# Tuning an antibody against a WGR domain-containing protein

Target, from a WGR domain-containing protein of *Anaerostipes hadrus*: MLIMLKEEDRVINTQCISEIFIRYDNKKCEYDLICTLNQAVSGCNQKVLGRFESQEDAAAILENIVNQYGRGQRIYKMGKK

Starting antibody Fv: VH: QVQLVQSGAEVKKPGSSVKVSCKASGGTSKSSVISWVRQAPGQGLEWMGWINKSWGYDNYAQKFQGRVIITADESSNTAYMELNSLKSEDTAVYYCAKFVTKKEKKGGKKKEKLKQIWGQGTMVTVSS VL: DIVLTQTPLSLPVSLGDQASISCRSSQSPLLLEGIIYRHWYLQKPGQSPKLLIYKNSNLASGVPDRFSGSGSGTDFTLKISRVEAEDLGVYFCSQSLMLFTKTFGAGTKLELK

Here is the predicted structure of the unmutated complex.
Amino acid sequence: MLIMLKEEDRVINTQCISEIFIRYDNKKCEYDLICTLNQAVSGCNQKVLGRFESQEDAAAILENIVNQYGRGQRIYKMGKK
Amino acid sequence: QVQLVQSGAEVKKPGSSVKVSCKASGGTSKSSVISWVRQAPGQGLEWMGWINKSWGYDNYAQKFQGRVIITADESSNTAYMELNSLKSEDTAVYYCAKFVTKKEKKGGKKKEKLKQIWGQGTMVTVSS
Amino acid sequence: DIVLTQTPLSLPVSLGDQASISCRSSQSPLLLEGIIYRHWYLQKPGQSPKLLIYKNSNLASGVPDRFSGSGSGTDFTLKISRVEAEDLGVYFCSQSLMLFTKTFGAGTKLELK
């Protein structure tokens, strides 16, 4: 599945992702949905898929990603409808 | 402390529609997800769906797909559940529910706990 | 498609007893095991459900530590180390994808002998 990060003109292939998880960022006071890439780029192998004010909102979006993947969706669009 | 207050009990005829409201009050919550669950008399709990208000994403149980519409009004802090083409089997108490994250510092460590706030329930009776 | 089977359906106890309630799913979530969770709820007569345990074993805020959740795969258990009068009611397990419940068990009534 391809995850589109429309705001960044970027696409991530889920076959290149080893995990997706939620992390709290103390500096920004937010919950980040992060993917770990199988290959690091310039010493960084993590990409923020989305930023959320609550853990519940991040969890809802991660659930949506998993649901669309399980349904055989080929493209997932990150962002507000 | 966040509270969820639901609209009052309703008596409906088969084939009609019902719209239950769920107003959040009494505090600040950053979560935008409202879930809807029903319980027929003497029966267990049944998930109907949820809405993520901030992102406009909704998710419905397959059983209710095409009959349920869950919406939210940010200006009033109110969510709505509309169930169409009512049948006698839709007689139930309808609940809204919301997670709230509580952040705690304990010994210099951040500790997060969840609480789930439920509305008081709305009895919907479908009879001829 | 997932069915949650709770056992027993009724659990008579004396106050101070240890209680154990089982929740078994009809299918193993092998590929999604890391993001499929069990939650536990208590519903007292005439009240809304109350979240006790989320994500298999985490105590919800304000829930006493006499409650514990454990398990893996298809088999999960709620334990009460010492039953108090306020613990009586119907217990539901649920299965979620991430945080949000998709299905509930039929319930277990915890009641006095």

The site centred on a target helix in which acidic Glu56, Asp57 and Glu63 lay among nonpolar Ala59, Ala60, Ile61, Leu62 and Val66. Phe52, Glu53 and the C-terminal tail, Met78 to Lys81, extended this surface. All structures and binding effects below were calculated, and only experiments could confirm them.

Antibody residues are marked HC (heavy chain) or LC (light chain) and numbered sequentially along each chain. Unmarked residues belong to the target.

## 1. HC Ser54→Lys

HC Ser54, in CDR-H2, only grazed Asp57 and Lys80. With lysine there, predicted binding was about the same, and the starting design was retained. The lysine formed a salt bridge with Glu53, whose benefit may have been offset by the cost of desolvating and ordering a flexible side chain.

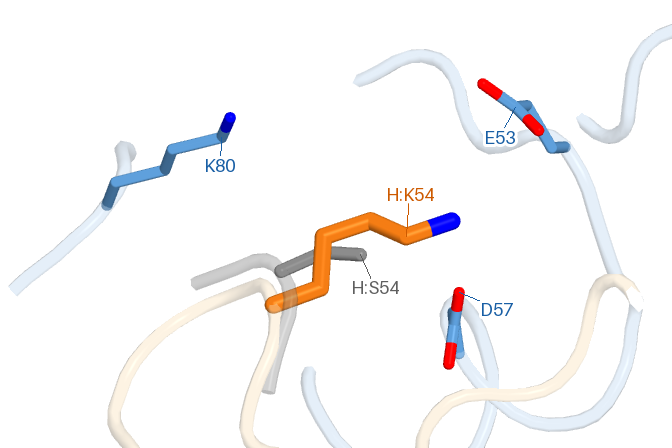
HC Ser54→Lys, with the old side chain in gray, the new one in orange, and target Glu53, Asp57 and Lys80 in blue. In every panel, a dashed line is a polar contact in that particular model; the description keeps to bonds found in a majority of the models.

## 2. HC Asn59→Leu and HC Lys103→Leu

HC Asn59, in CDR-H2, hydrogen-bonded to Glu63, while HC Lys103, in CDR-H3, brushed Tyr24. The variant was predicted to bind about equally well and was set aside. HC Leu59 rested against Glu63 and Asn67, and HC Leu103 made no lasting contact. New packing may have roughly repaid the lost hydrogen bond.

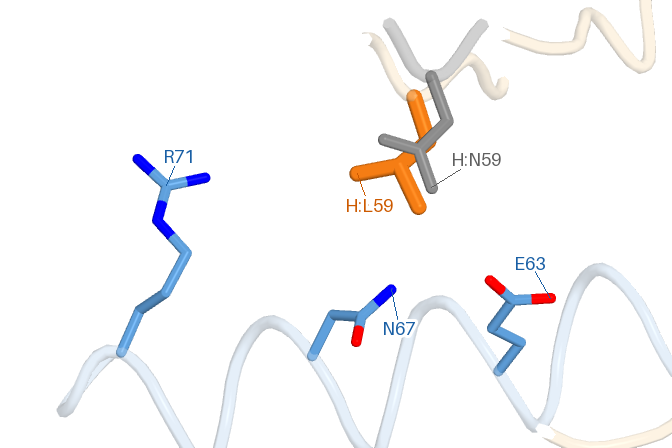
HC Asn59→Leu beside target Glu63, Asn67 and Arg71.

## 3. LC Met98→Leu

LC Met98, in CDR-L3, lay against Leu62 and Glu63 on the helix. The leucine variant was predicted to bind better and became the best design so far.

Leucine kept those contacts and added Ala59. LC Leu99 also reached Ala59, and HC Val33 met Glu56. A branched, less flexible hydrophobic side chain probably seated the loop more snugly on the helix.

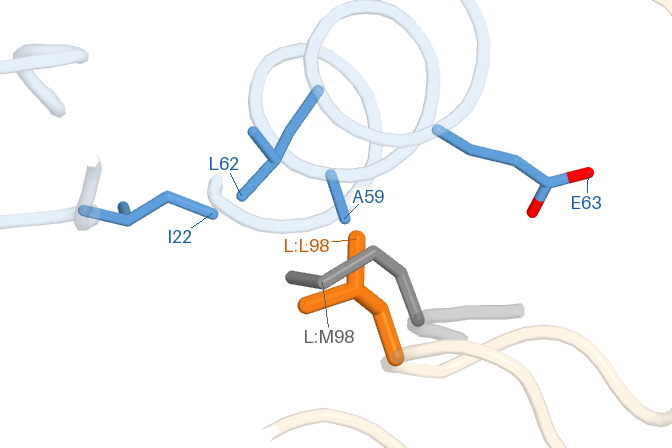
LC Met98→Leu with target Ile22, Ala59, Leu62 and Glu63.

## 4. HC Asn52→Tyr

HC Asn52, in CDR-H2, hydrogen-bonded to Asp57 and touched Ala60. Predicted binding was stronger with tyrosine, and the mutation was carried forward.

The ring lay against Asp57 and Ile61. Elsewhere, HC Ser32 lost its side-chain hydrogen bond to Asp57, and HC Val33 left Glu56. Covering nonpolar Ile61 with an aromatic ring apparently outweighed the polar contacts given up.

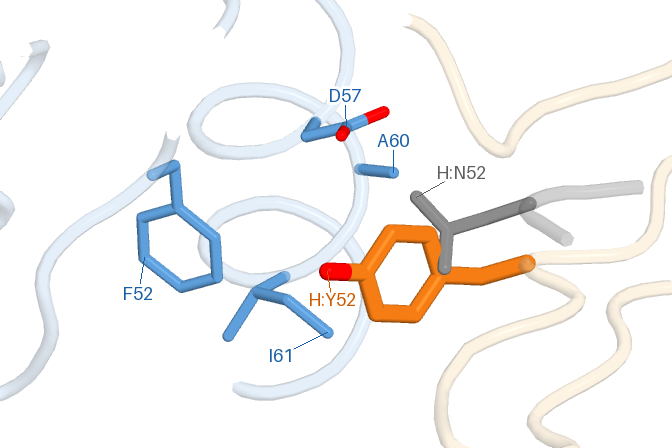
HC Asn52→Tyr among target Phe52, Asp57, Ala60 and Ile61.

## 5. HC Trp55→Tyr

HC Trp55, in CDR-H2, spanned Phe52, Ile61, Met78, Gly79 and Lys80, and its backbone hydrogen-bonded to that of Lys81. The variant was predicted to bind worse, so tryptophan stayed.

Tyrosine still touched Ile61, Gly79 and Lys80 but lost Phe52, Met78 and the backbone bond. The smaller ring probably could not fill the hydrophobic space between helix and tail as the indole had.

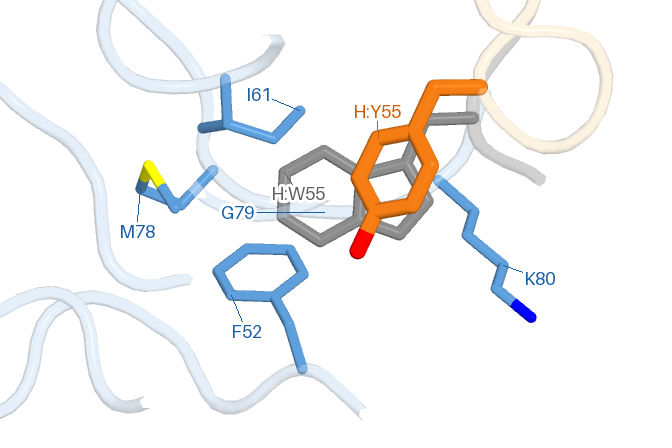
HC Trp55→Tyr with target Phe52, Ile61, Met78, Gly79 and Lys80.

## 6. HC Gly56→Asp and LC Phe100→Trp

HC Gly56, in CDR-H2, skimmed Lys81, and LC Phe100, in CDR-L3, covered Glu56, Ala59 and Ala60. Predicted binding was weaker, and neither mutation was kept.

HC Asp56 made a backbone hydrogen bond to Lys81, but HC Trp55 lost its own. LC Trp100 retained only Ala60, and the bond from HC Trp50 to Glu63 disappeared. The indole may have been too bulky for the alanine patch, although either mutation could have been responsible.

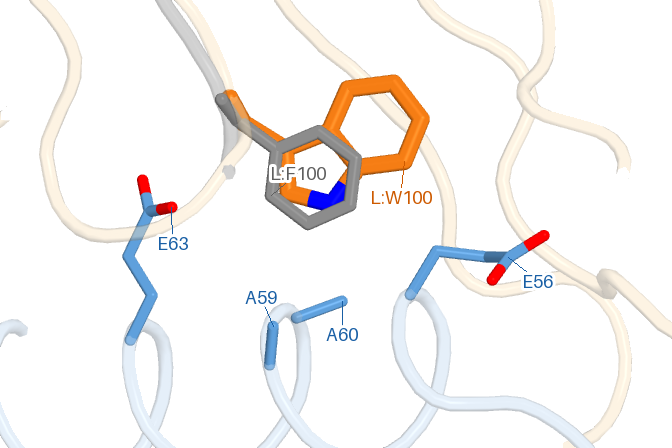
LC Phe100→Trp beside target Glu56, Ala59, Ala60 and Glu63.

## 7. HC Ser32→Thr

HC Ser32, in CDR-H1, now held Asp57 through a backbone hydrogen bond alone. Threonine left predicted binding essentially unchanged and was not adopted. It added a side-chain bond to Asp57, which perhaps did little more than replace a bond to water.

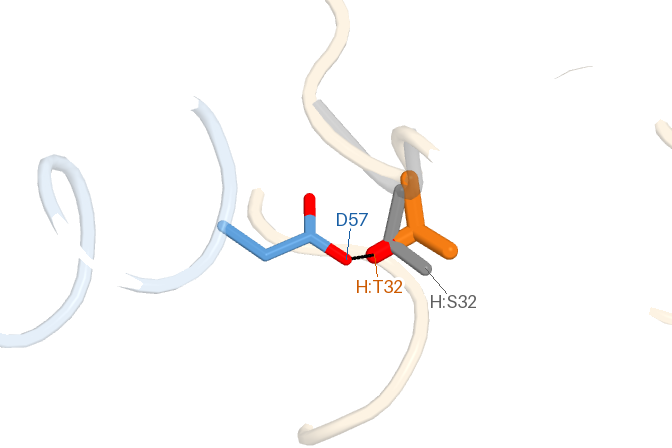
HC Ser32→Thr next to target Asp57.

## 8. HC Ser32→Asn and HC Ser54→Thr

HC Ser32 had its backbone bond to Asp57, and HC Ser54 lightly touched Lys80. Together the mutations gave stronger predicted binding, and both entered the best design so far.

HC Asn32 kept the backbone bond, pressed against Asp57 and hydrogen-bonded to both Glu53 and Asp57. HC Thr54 remained marginal, while HC Tyr57 lost contact with Ile61 and Asn64. An amide bridging the acidic side chains was the likelier explanation, but neither mutation was tested alone.

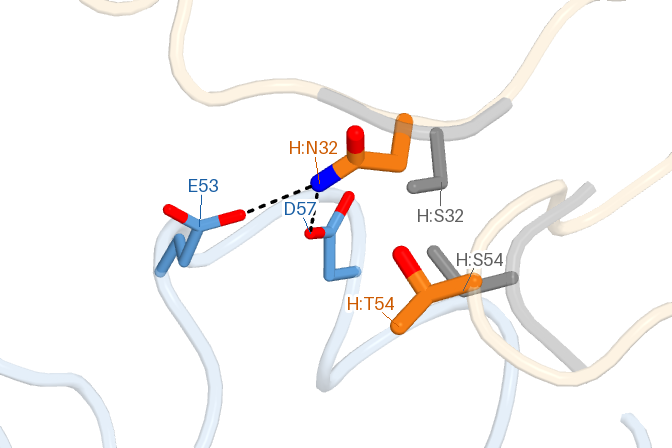
HC Ser32→Asn and HC Ser54→Thr with target Glu53 and Asp57.

## 9. HC Tyr52→Phe

HC Tyr52 by now contacted target Phe52 as well as Asp57 and Ile61. Without its hydroxyl, the design was predicted to bind worse, and tyrosine was retained.

Phenylalanine touched the same residues, so the ring's own contacts did not explain the difference. HC Asn32 did lose its bond to Glu53, suggesting that the hydroxyl might have supported nearby polar interactions indirectly.

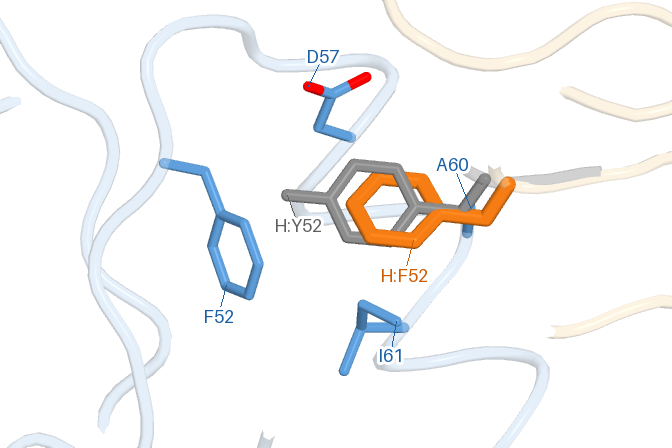
HC Tyr52→Phe among target Phe52, Asp57, Ala60 and Ile61.

## 10. LC Leu99→Asn

LC Leu99, in CDR-L3, leaned on Glu56. Asparagine weakened predicted binding and was discarded. It scarcely reached Glu56 and Ala59, while HC Ser31 parted from Glu56 and HC Trp50 from Glu63. Leucine's nonpolar bulk may therefore have helped position both chains on the helix.

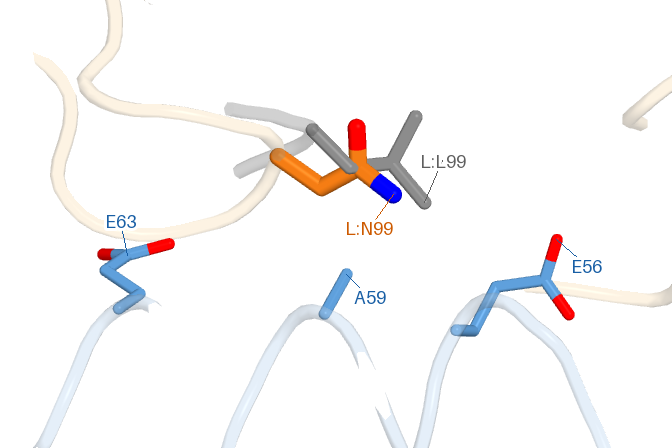
LC Leu99→Asn with target Glu56, Ala59 and Glu63.

## 11. HC Tyr52→Asn and HC Trp55→Tyr

HC Tyr52 and HC Trp55 both lay against target Phe52 and Ile61, with the tryptophan also holding the tail. This variant was predicted to bind far worse, and both residues stayed as they were.

HC Asn52 hydrogen-bonded to Asp57 but gave up the ring's packing. HC Tyr55 lost Met78 and the backbone bond to Lys81, and the bonds from HC Asn32 to Glu53 and HC Tyr57 to Gly79 also went. In line with variants 4 and 5, this hydrophobic patch seemed to favor large aromatic side chains.

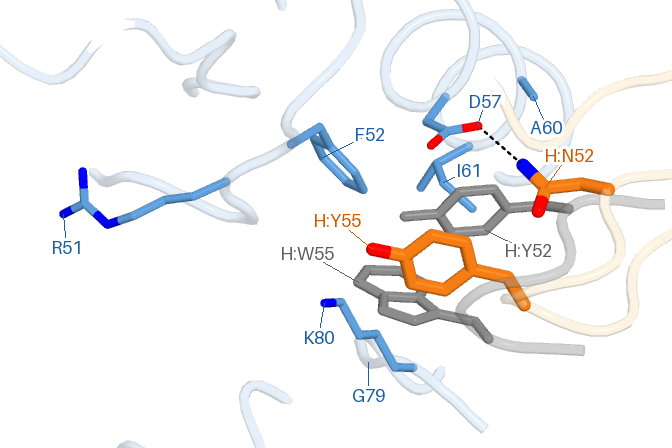
HC Tyr52→Asn and HC Trp55→Tyr with target residues including Phe52, Asp57, Ile61, Gly79 and Lys80.

## 12. HC Leu114→Met

HC Leu114, in CDR-H3, made only glancing contact with Glu56. Predicted binding was similar with methionine, so leucine remained. Methionine settled against Glu56, but a little more contact with a charged residue was presumably worth little.

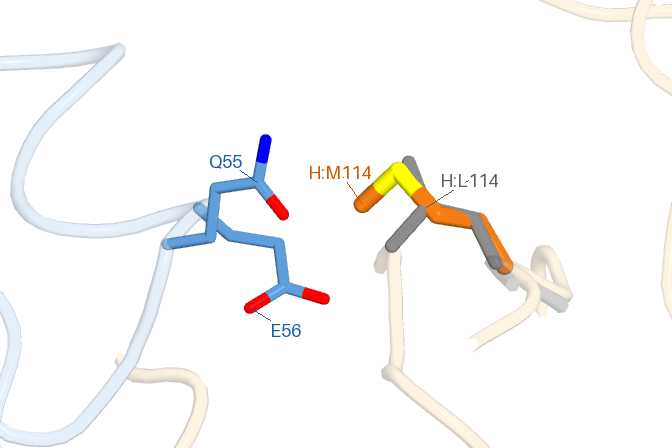
HC Leu114→Met beside target Gln55 and Glu56.

## 13. LC Leu97→Arg and LC Phe100→Val

In CDR-L3, LC Leu97 rested on Glu63, and LC Phe100 on Glu56, Ala59 and Ala60. Predicted binding was far weaker, and the pair was dropped.

LC Arg97 exchanged its packing for a hydrogen bond to Asn67, and LC Val100 reached only Ala60. Glu63 also lost packing from HC Trp50 and its bond to HC Asn59. New heavy-chain bonds to Asp57 evidently did not compensate. Poorer coverage of the helix was a plausible cause, as in variant 6, though the mutations were not separated.

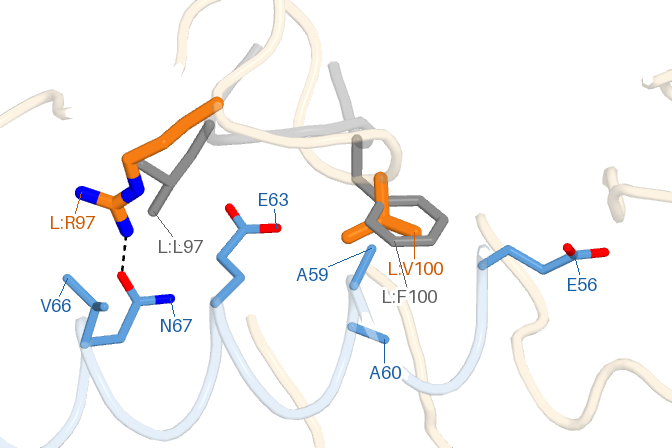
LC Leu97→Arg and LC Phe100→Val along target Glu56, Ala59, Ala60, Glu63, Val66 and Asn67.

## 14. HC Glu112→Arg

HC Glu112, in CDR-H3, hydrogen-bonded to Tyr31. Reversing the charge made no clear difference to predicted binding, and glutamate was kept. Arginine instead lay against Tyr24 and hydrogen-bonded to it, probably an even trade of tyrosine partners.

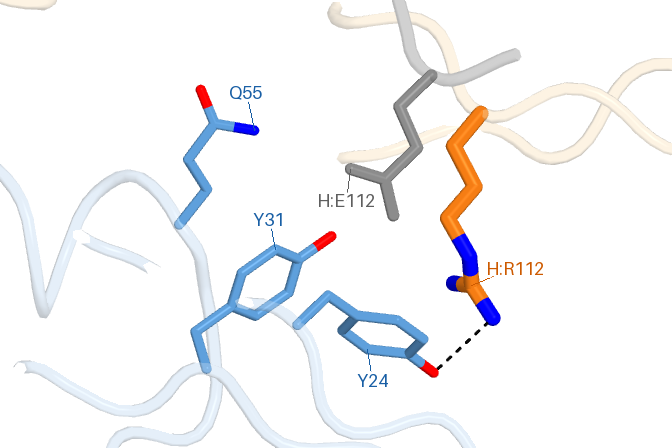
HC Glu112→Arg with target Tyr24, Tyr31 and Gln55.

## 15. LC Ile35→Lys

LC Ile35, in CDR-L1, just reached Val66. The lysine variant was predicted to bind about as well and was not carried forward.

Lysine found no steady partner. Glu63 lost its hydrogen bonds to HC Trp50 and HC Asn59 but gained backbone bonds from LC Leu98 and LC Leu99, changes that may have cancelled out.

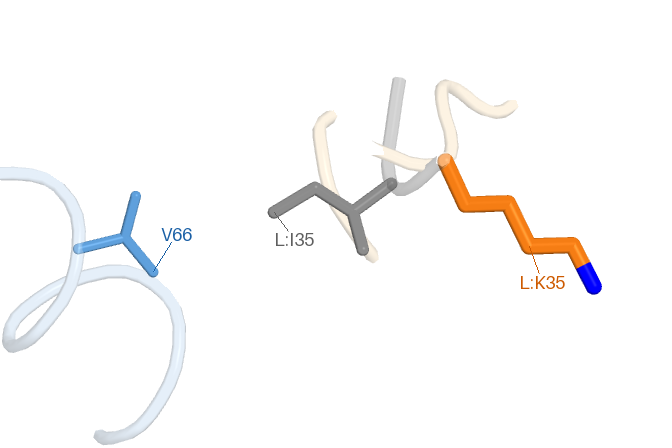
LC Ile35→Lys near target Val66.

## The resulting design and what the target favored

The best design overall carried HC Ser32→Asn, HC Asn52→Tyr, HC Ser54→Thr and LC Met98→Leu. It was predicted to bind far better than the starting antibody, and its interface was modelled with confidence.

Final sequences: VH: QVQLVQSGAEVKKPGSSVKVSCKASGGTSKSNVISWVRQAPGQGLEWMGWIYKTWGYDNYAQKFQGRVIITADESSNTAYMELNSLKSEDTAVYYCAKFVTKKEKKGGKKKEKLKQIWGQGTMVTVSS VL: DIVLTQTPLSLPVSLGDQASISCRSSQSPLLLEGIIYRHWYLQKPGQSPKLLIYKNSNLASGVPDRFSGSGSGTDFTLKISRVEAEDLGVYFCSQSLLLFTKTFGAGTKLELK

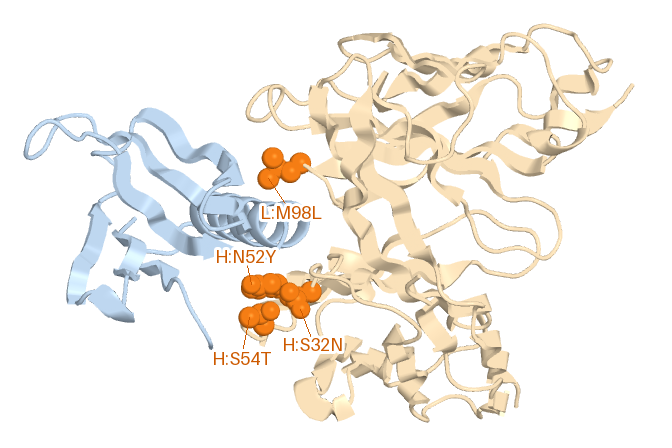
The final complex, with the target in pale blue, the antibody in pale orange and the mutated side chains as orange spheres.

The predictions favored large aromatics over target Phe52 and Ile61: tyrosine, hydroxyl included, at HC 52, and tryptophan at HC 55 to reach the tail as well. Along the helix they favored nonpolar CDR-L3 side chains, with leucine at LC 98 and LC 99. LC Leu97 and LC Phe100 also appeared worth preserving, though they were changed only in double mutants.

The acidic residues were met by polar partners: HC Asn32, introduced alongside HC Thr54, at Glu53 and Asp57; HC Thr101 at Glu56; and HC Trp50, HC Asn59 and LC Lys102 at Glu63.

The changes to avoid were shrinking the aromatics at HC 52 and HC 55, making LC 99 polar and, less certainly, resizing LC Phe100. New positive charges at HC 54, HC 112 or LC 35 brought no predicted gain, and an extra hydrogen bond or salt bridge did not by itself ensure stronger predicted binding.